# Nanobody against a universal stress protein: the interface, mutation by mutation

The target is a universal stress protein from a Cyclobacteriaceae bacterium; the chain shown may be one domain of it.

Target: MKIMIASDLSENSLLMIEEGVKLARQLNGAVWIIHVVDNTSQYSNLAPGLPKVWNWEEIEQYAIEFLTRETQKYGDVDKEVMVRIGDPKKEIIEQATKLDISYLIIGTHGNTGLSHWVMGSNAEYLIRHATVPVIVVPYKKEAH

Starting nanobody, numbered straight along the chain: EVQLVESGGGLVQAGGSLRLSCVASGIDFGNGLLAWYRQPPGNERDWVATIYGLITFYADSVKGRFTVSRDNAKNTLYLQMNSLEPEDTATYYCWDGKHEIWGQGTLVTVSS

This is the structural model for those sequences.
């Protein structure tokens, strides 16, 4: 049994990873933690004379290091960290299919300017188009 | 209307500190790619600092002196600038990589 957790590298996604690990323990399953570096806009190529283009591979490497460090504490569960570069919603579906994922765990994110949260466009797309069961974990700011 | 509005610039003595703010309206920053750039007088716009999720990166010239952060509840990006030098004199710009938008800039002048 394989559980995939989509992380946006936020504090909320760290809490979501904890929930996904709890589920994996109950199912005696393995965990895949995926982050997709969204490279669908490369501003420096569209505005000549502006600063250097970001090295997406450098951001990818830092994301790998971050997730590896933040998940070291889950040594009792078989886990893999995966970082892709591309369109988050399409990459997540593609990888979930390729890896034969049993459950896809996604978060929602709230509107930071308001007192309530709103489903993000990637989460909406994943709910509508995923070919695997989707588990949605709501945003928690104060998980003490 | 979608816009980024920087504030907190001004005149400061060398060795001083300033905190810049960039408030977004019409969009949410979320945990996406955000950056500070600066344009010294008569020069091109240079990269200063980037934040992506919880991860931060800095140009070598500002490492240890500048700290980038974000407050998603206030939809605001910050740049804390310490130990300012005359070479830090520039117009500072906020940039949102996902939405491909820039702010109008805030001027920082560091006098010796």

The structures here are models, and every change in binding is a computed prediction, not a measurement.

## CDR3 beside S41 and W56

The thing to know about G97E plus E100Q is that the pair is predicted to strengthen the interaction with the target, so both mutations go into the template. Position 97 sits in CDR3, and as glycine it has no lasting contact with the target. As glutamate it hydrogen-bonds to target S41 and lies against target W56. Further along the loop, E100 rests on S41, while Q100 rests on target Y43. A likely reason for the gain is that glutamate brings a polar, reaching side chain to a spot where glycine has none. The two changes arrive together, though, so the credit can't be divided.

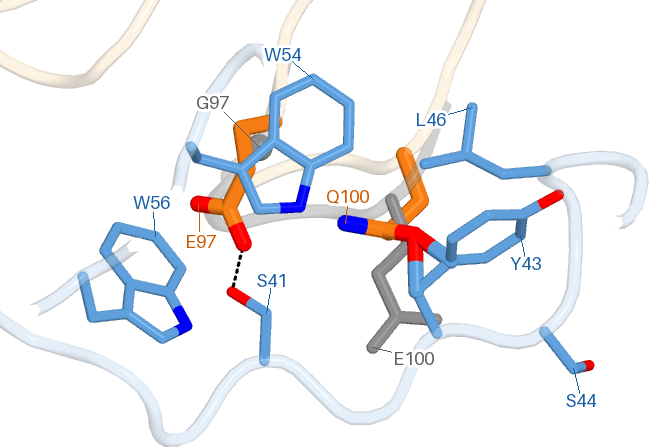
G97E and E100Q, with the old side chains in gray, the new ones in orange and target residues including S41, Y43 and W56 in blue. Dashes in these pictures mark polar contacts in a single prediction; the text goes by what most predictions agree on, which may be fewer bonds.

## CDR1 and CDR2 across S10, L9 and Y62

The binder with N31W and T56K is predicted to outbind the template, and it takes over as the new one. N31, in CDR1, sits against target S10, and W31 does the same. T56, in CDR2, has no steady contact with the target, and neither does K56. The contacts therefore say little about where the improvement comes from. Tryptophan's larger surface beside S10 may help, but that is an inference, and this variant doesn't separate it from the added lysine.

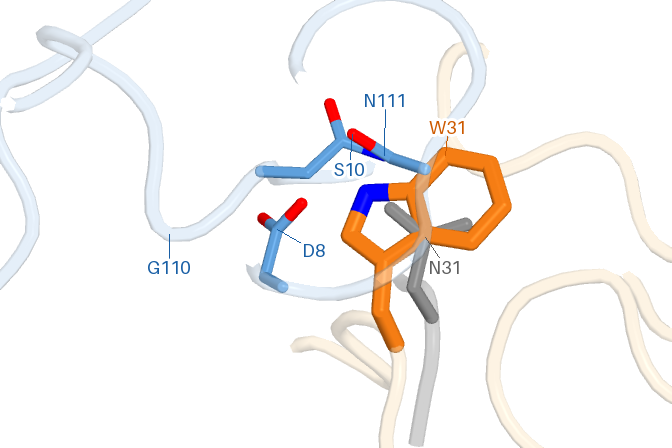
N31W, drawn with target residues D8, S10, G110 and N111.

F57I: predicted binding improves over the template, and the isoleucine is carried forward. In CDR2, F57 lies against target I59 and Y62, whereas I57 keeps only Y62. Elsewhere, L33 lets go of target W56 and R45 lets go of target L50. So the design is predicted to bind better while touching less, which is a useful warning against judging a mutation by its contacts alone. Perhaps a smaller aliphatic side chain simply suits this greasy patch better than a phenyl ring, but the contacts don't show why.

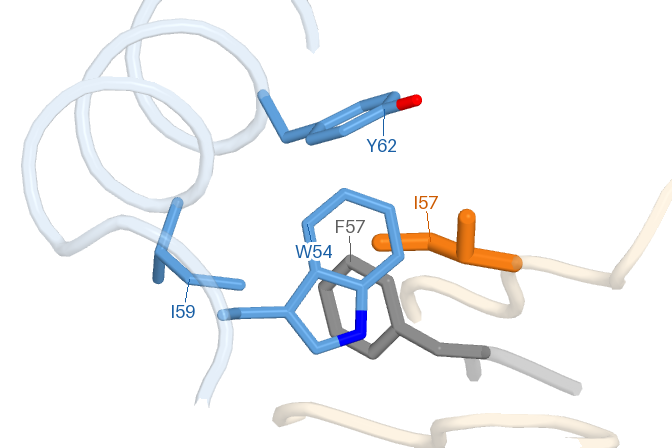
F57I, drawn with target residues W54, I59 and Y62.

Y52L is predicted to weaken binding to the target, so the template keeps its tyrosine. Y52 is a central CDR2 residue: it packs among target L9, H35, V37 and I59, and it also hydrogen-bonds to H35. L52 holds on to L9 alone. K98 does settle against target D38 in this variant, but that doesn't rescue the prediction. Leucine is hydrophobic enough for the neighbors, yet its side chain can't form a hydrogen bond, and that loss probably contributes.

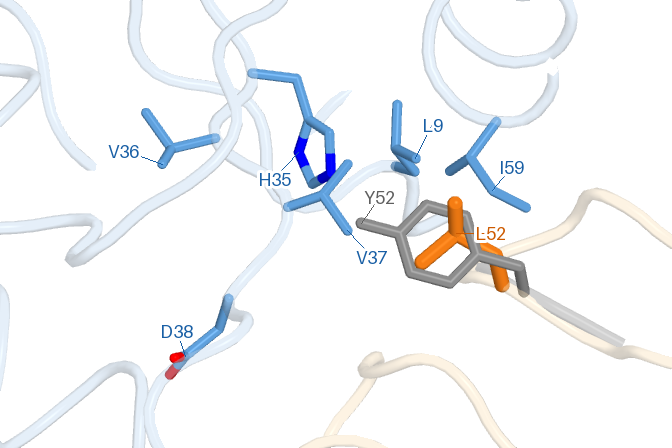
Y52L, drawn with target residues including L9, H35, V37 and I59.

With F29G and I55V in place, the binder appears to underperform the template by a wide margin, again as a prediction, and neither mutation is kept. F29, in CDR1, has no steady target contact, and G29 merely grazes target T112. In CDR2, V55 still reaches the same two target residues as I55, Y62 and F66. Around them, L54 picks up target L14 while W31 loses S10. Both replacements are smaller than the originals, so lost hydrophobic bulk is a plausible factor. These contacts don't account for so large a drop, and the variant doesn't say which mutation is responsible.

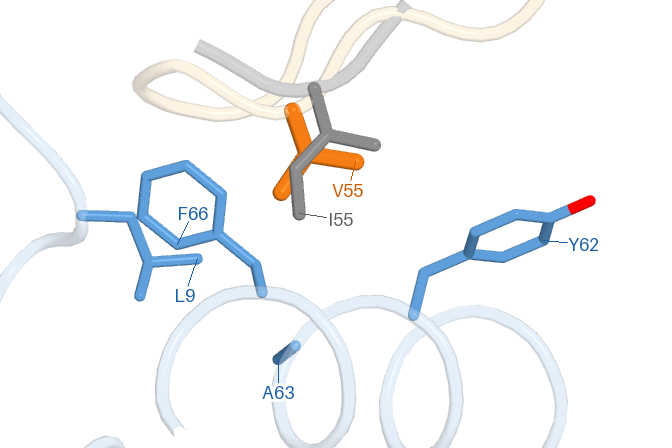
I55V, drawn with target residues L9, Y62, A63 and F66.

I'd call G53K a clear loser for binding the target, going by the prediction, and the template keeps its glycine. G53 sits in CDR2 and only brushes target D8 and L9. K53 looks busier: its side chain hydrogen-bonds to the backbone of D8 and lies along both residues. Q100 also gains Y43, while W31 loses S10. On paper, a positive charge near an aspartate sounds attractive, yet the predicted result is much worse. One possible reading is that a long side chain is too bulky here, whatever new contacts it makes.

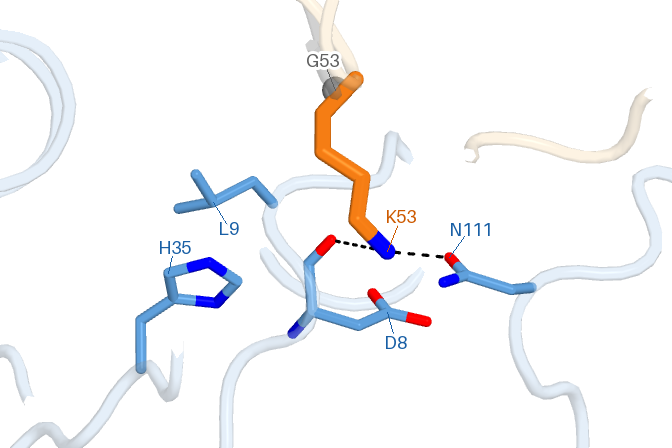
G53K, drawn with target residues D8, L9, H35 and N111.

The thing to know about F29D plus G30P is that together they are predicted to weaken the interaction with the target; the template stands. Both are in CDR1. Neither F29 nor D29 has a steady target contact, and G30 has none either, but P30 lands on target H109. L54 also gains L14. The new contacts evidently don't compensate. Swapping a hydrophobic ring for a charge, and a flexible glycine for a rigid proline, could each disturb the loop, and this variant can't tell the two apart.

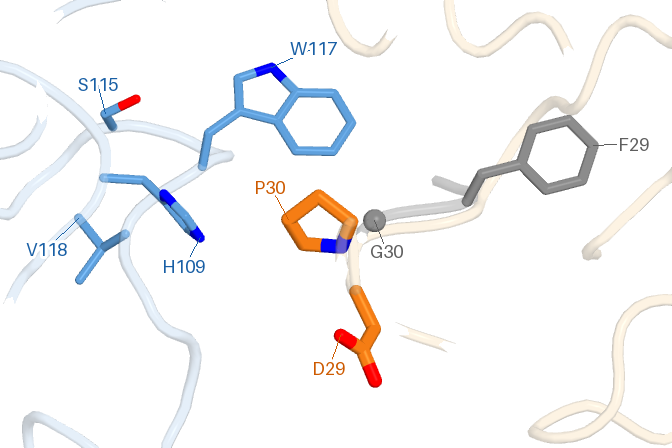
F29D and G30P, drawn with target residues H109, S115, W117 and V118.

## Back to CDR3, and the rim around CDR1

The binder with E97L is predicted to underperform the template, so E97 stays. This is a cleaner look at position 97, because nothing else changes. L97 still packs against target W56, but the hydrogen bond to S41 is gone. Q100 gains Y43, which isn't enough to offset the change. The simplest inference is that greasy contact with W56 is only part of what the glutamate provides, and that its polar end matters too.

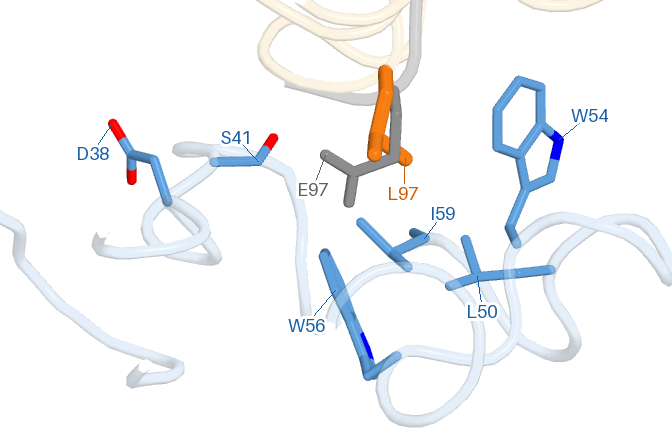
E97L, drawn with target residues including S41, W54, W56 and I59.

D28N: predicted binding holds steady versus the template, which is left as it was. D28 is a CDR1 residue that just grazes target L114, and N28 grazes T112 and L114. Away from the mutation, R45 gains target P51. Removing a negative charge while keeping a similar size seems to matter little here, probably because the residue has so little contact with the target in either form.

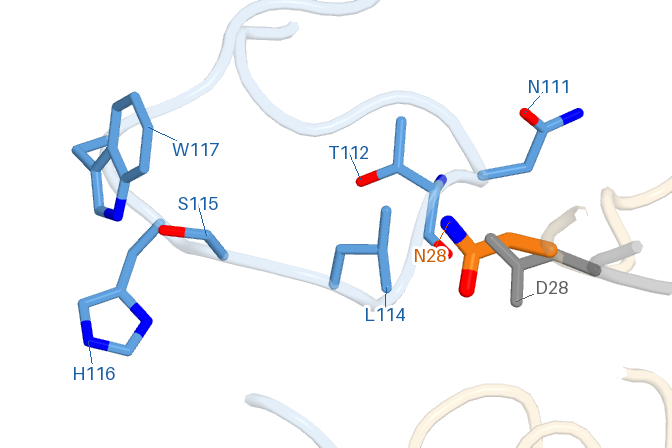
D28N, drawn with target residues including T112, L114, H116 and W117.

G30W is predicted to weaken binding to the target, and the glycine remains in the template. G30 has no steady target contact, while W30 covers target H109 and G120. L33 also gains W56, and framework residue W95 gains target W54. Everything that changes in the contacts is an addition, so they don't explain the loss. The bulk of tryptophan in a place occupied by glycine may carry a cost that contacts don't reveal.

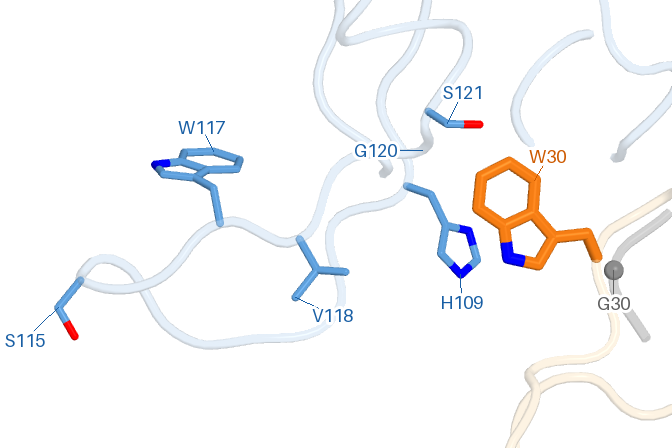
G30W, drawn with target residues including H109, W117 and G120.

With L33I and E97K in place, the binder appears to fall far behind the template, by prediction, and both mutations are dropped. In CDR1, I33 packs on target I59 just as L33 does. The bigger change is in CDR3: E97 gives up its bond to S41, and K97 hydrogen-bonds through its side chain to the backbone of W54 while lying against W56 and I59. Next door, K98 packs on D38 and uses its own backbone to hydrogen-bond to S41. Reversing the charge at 97 is a reasonable suspect, but L33I comes along with it, so the blame stays shared.

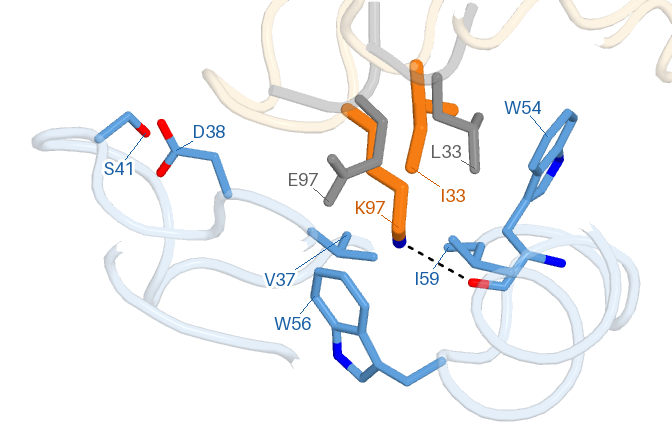
L33I and E97K, drawn with target residues including S41, W54, W56 and I59.

## The Y52 pocket and its neighbors

I'd call Y52S with K98R a heavy loser for binding the target, as predicted, and the template is unchanged. Y52 has its packing and its hydrogen bond to H35 to lose, and K98, in CDR3, has a salt bridge with target D38. The model can't place this variant reliably on the target, so there are no new contacts worth interpreting. Serine is polar but far smaller than tyrosine and can't fill the same space, which may be part of the problem. Arginine keeps the positive charge, and its separate effect is unknown.

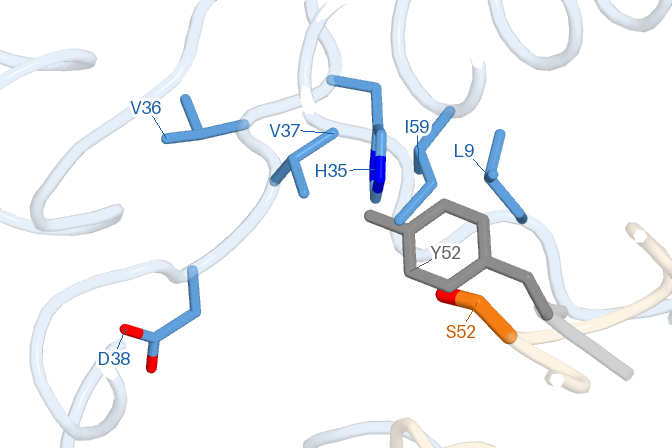
Y52S, drawn with target residues including L9, H35, V37 and I59.

The thing to know about Y52F plus G53A is that the pair is predicted to weaken the interaction with the target severely, so the template holds. F52 keeps L9 and I59 but loses H35 and V37, along with the hydrogen bond to H35. A53 now packs on L9. The whole binder shifts on the target: L54 loses its backbone-to-backbone hydrogen bond with L9, and framework residue Y37 moves against L50. Phenylalanine keeps the ring but lacks the hydroxyl, so its side chain can't replace that hydrogen bond. How much the extra methyl at 53 adds to the damage isn't clear.

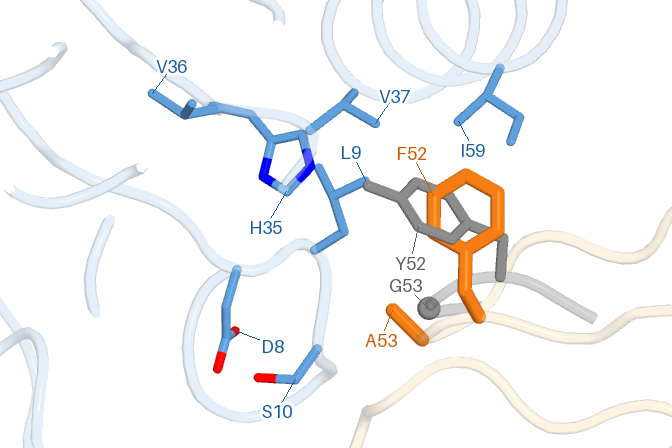
Y52F and G53A, drawn with target residues including D8, L9, H35 and I59.

The binder with F29W and I57W is predicted to underperform the template by a large margin, and neither tryptophan is kept. Position 29 has no steady target contact before or after. W57 touches I59 as well as Y62, more than I57 does, but the binder shifts, L33 loses I59, and E97 moves against W54. Tryptophan may be too large for the space at 57, although F29W could also be contributing.

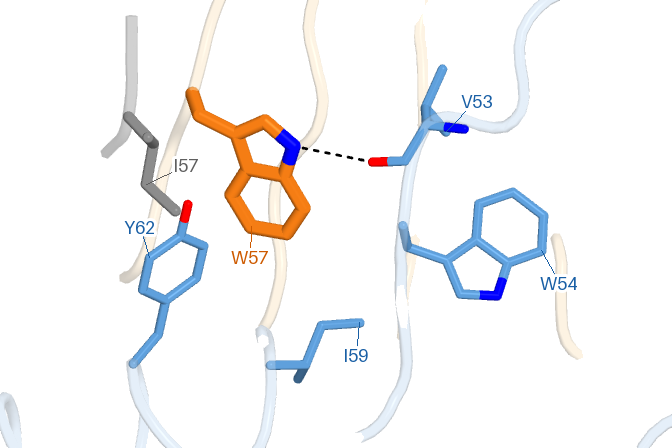
I57W, drawn with target residues V53, W54, I59 and Y62.

Y52V with G53M: predicted binding deteriorates sharply versus the template, which stays put. Once more the modelled placement is too uncertain to read contacts from. Valine offers neither the aromatic ring nor the hydroxyl of Y52, and methionine puts a long side chain where G53 has none. Either could plausibly hurt, and the variant doesn't separate them.

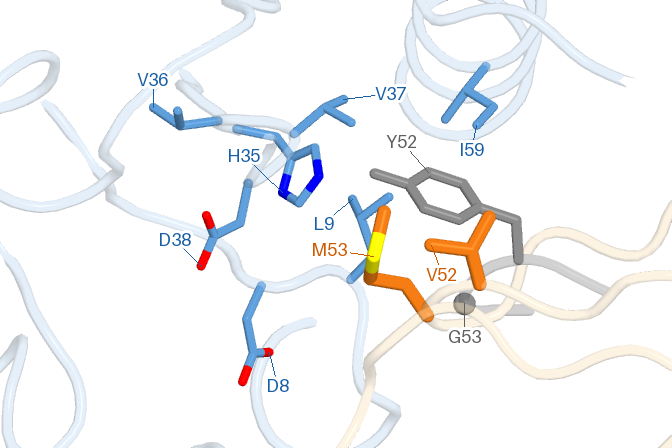
Y52V and G53M, drawn with target residues including D8, L9, H35 and I59.

D28T with E97N is predicted to weaken binding to the target, so E97 and D28 both remain. T28 only skims T112 and L114, much as N28 does. N97 is the more visible change, reduced to a light touch on S41 and W56. Asparagine is polar but shorter than glutamate and uncharged, so it may not reach as well. With two mutations present, that remains an inference.

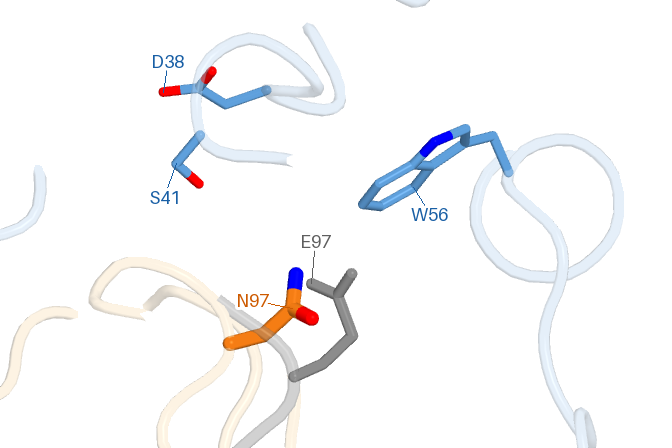
E97N, drawn with target residues D38, S41 and W56.

## The final complex

The best design overall is the template reached with F57I. It carries N31W, T56K, F57I, G97E and E100Q, and it is predicted to bind far better than the starting nanobody.

Final nanobody: EVQLVESGGGLVQAGGSLRLSCVASGIDFGWGLLAWYRQPPGNERDWVATIYGLIKIYADSVKGRFTVSRDNAKNTLYLQMNSLEPEDTATYYCWDEKHQIWGQGTLVTVSS

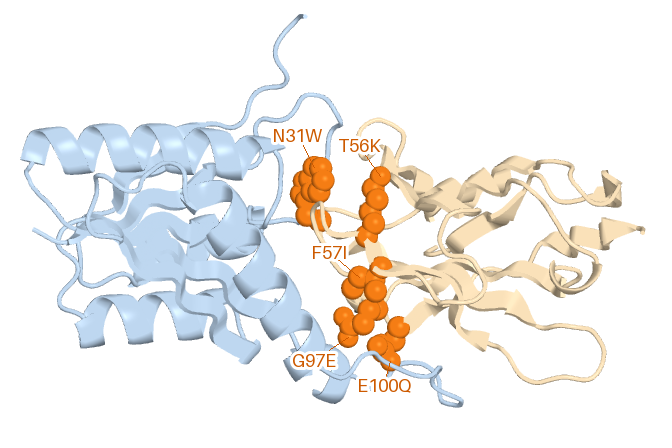
The whole final complex, with the target in pale blue, the binder in pale orange and the side chains that differ from the start as orange spheres.

## What this target wants from a binder

The predictions favor a tyrosine at binder position 52 above all. It sits among target L9, H35, V37 and I59 and hydrogen-bonds to H35. Leucine alone is worse, and phenylalanine, serine and valine all appear in variants that fare far worse, though each of those has a second mutation. Keep both the ring and the hydroxyl.

Next to it, keep position 53 as glycine. Lysine by itself is strongly disfavored, and alanine and methionine appear only in poor combinations. L54 and I55 cover the hydrophobic side of the site, around F66 and Y62, and L54 also ties its backbone to L9. At 57, a mid-sized aliphatic such as isoleucine is favored over phenylalanine, and tryptophan looks risky.

In CDR3, position 97 wants a side chain that is both long and acidic, able to bond with S41 and lie on W56. Leucine is worse on its own, and lysine and asparagine do poorly in company. K98 pairs with D38, so a positive charge makes sense there, but whether arginine would serve is unresolved.

In CDR1, tryptophan at 31 beside S10 belongs to a favorable pair, without proof that it earns the credit. Position 28 tolerates asparagine. Position 30 is best left as glycine, since tryptophan there is predicted to hurt despite its added contacts. Changes at 29 appear only in losing pairs, so leaving the phenylalanine alone is the cautious choice.

The broader lesson is that new contacts are not a goal in themselves: G53K and G30W both gain them and are still predicted to bind worse, while F57I gives some up and is predicted to bind better.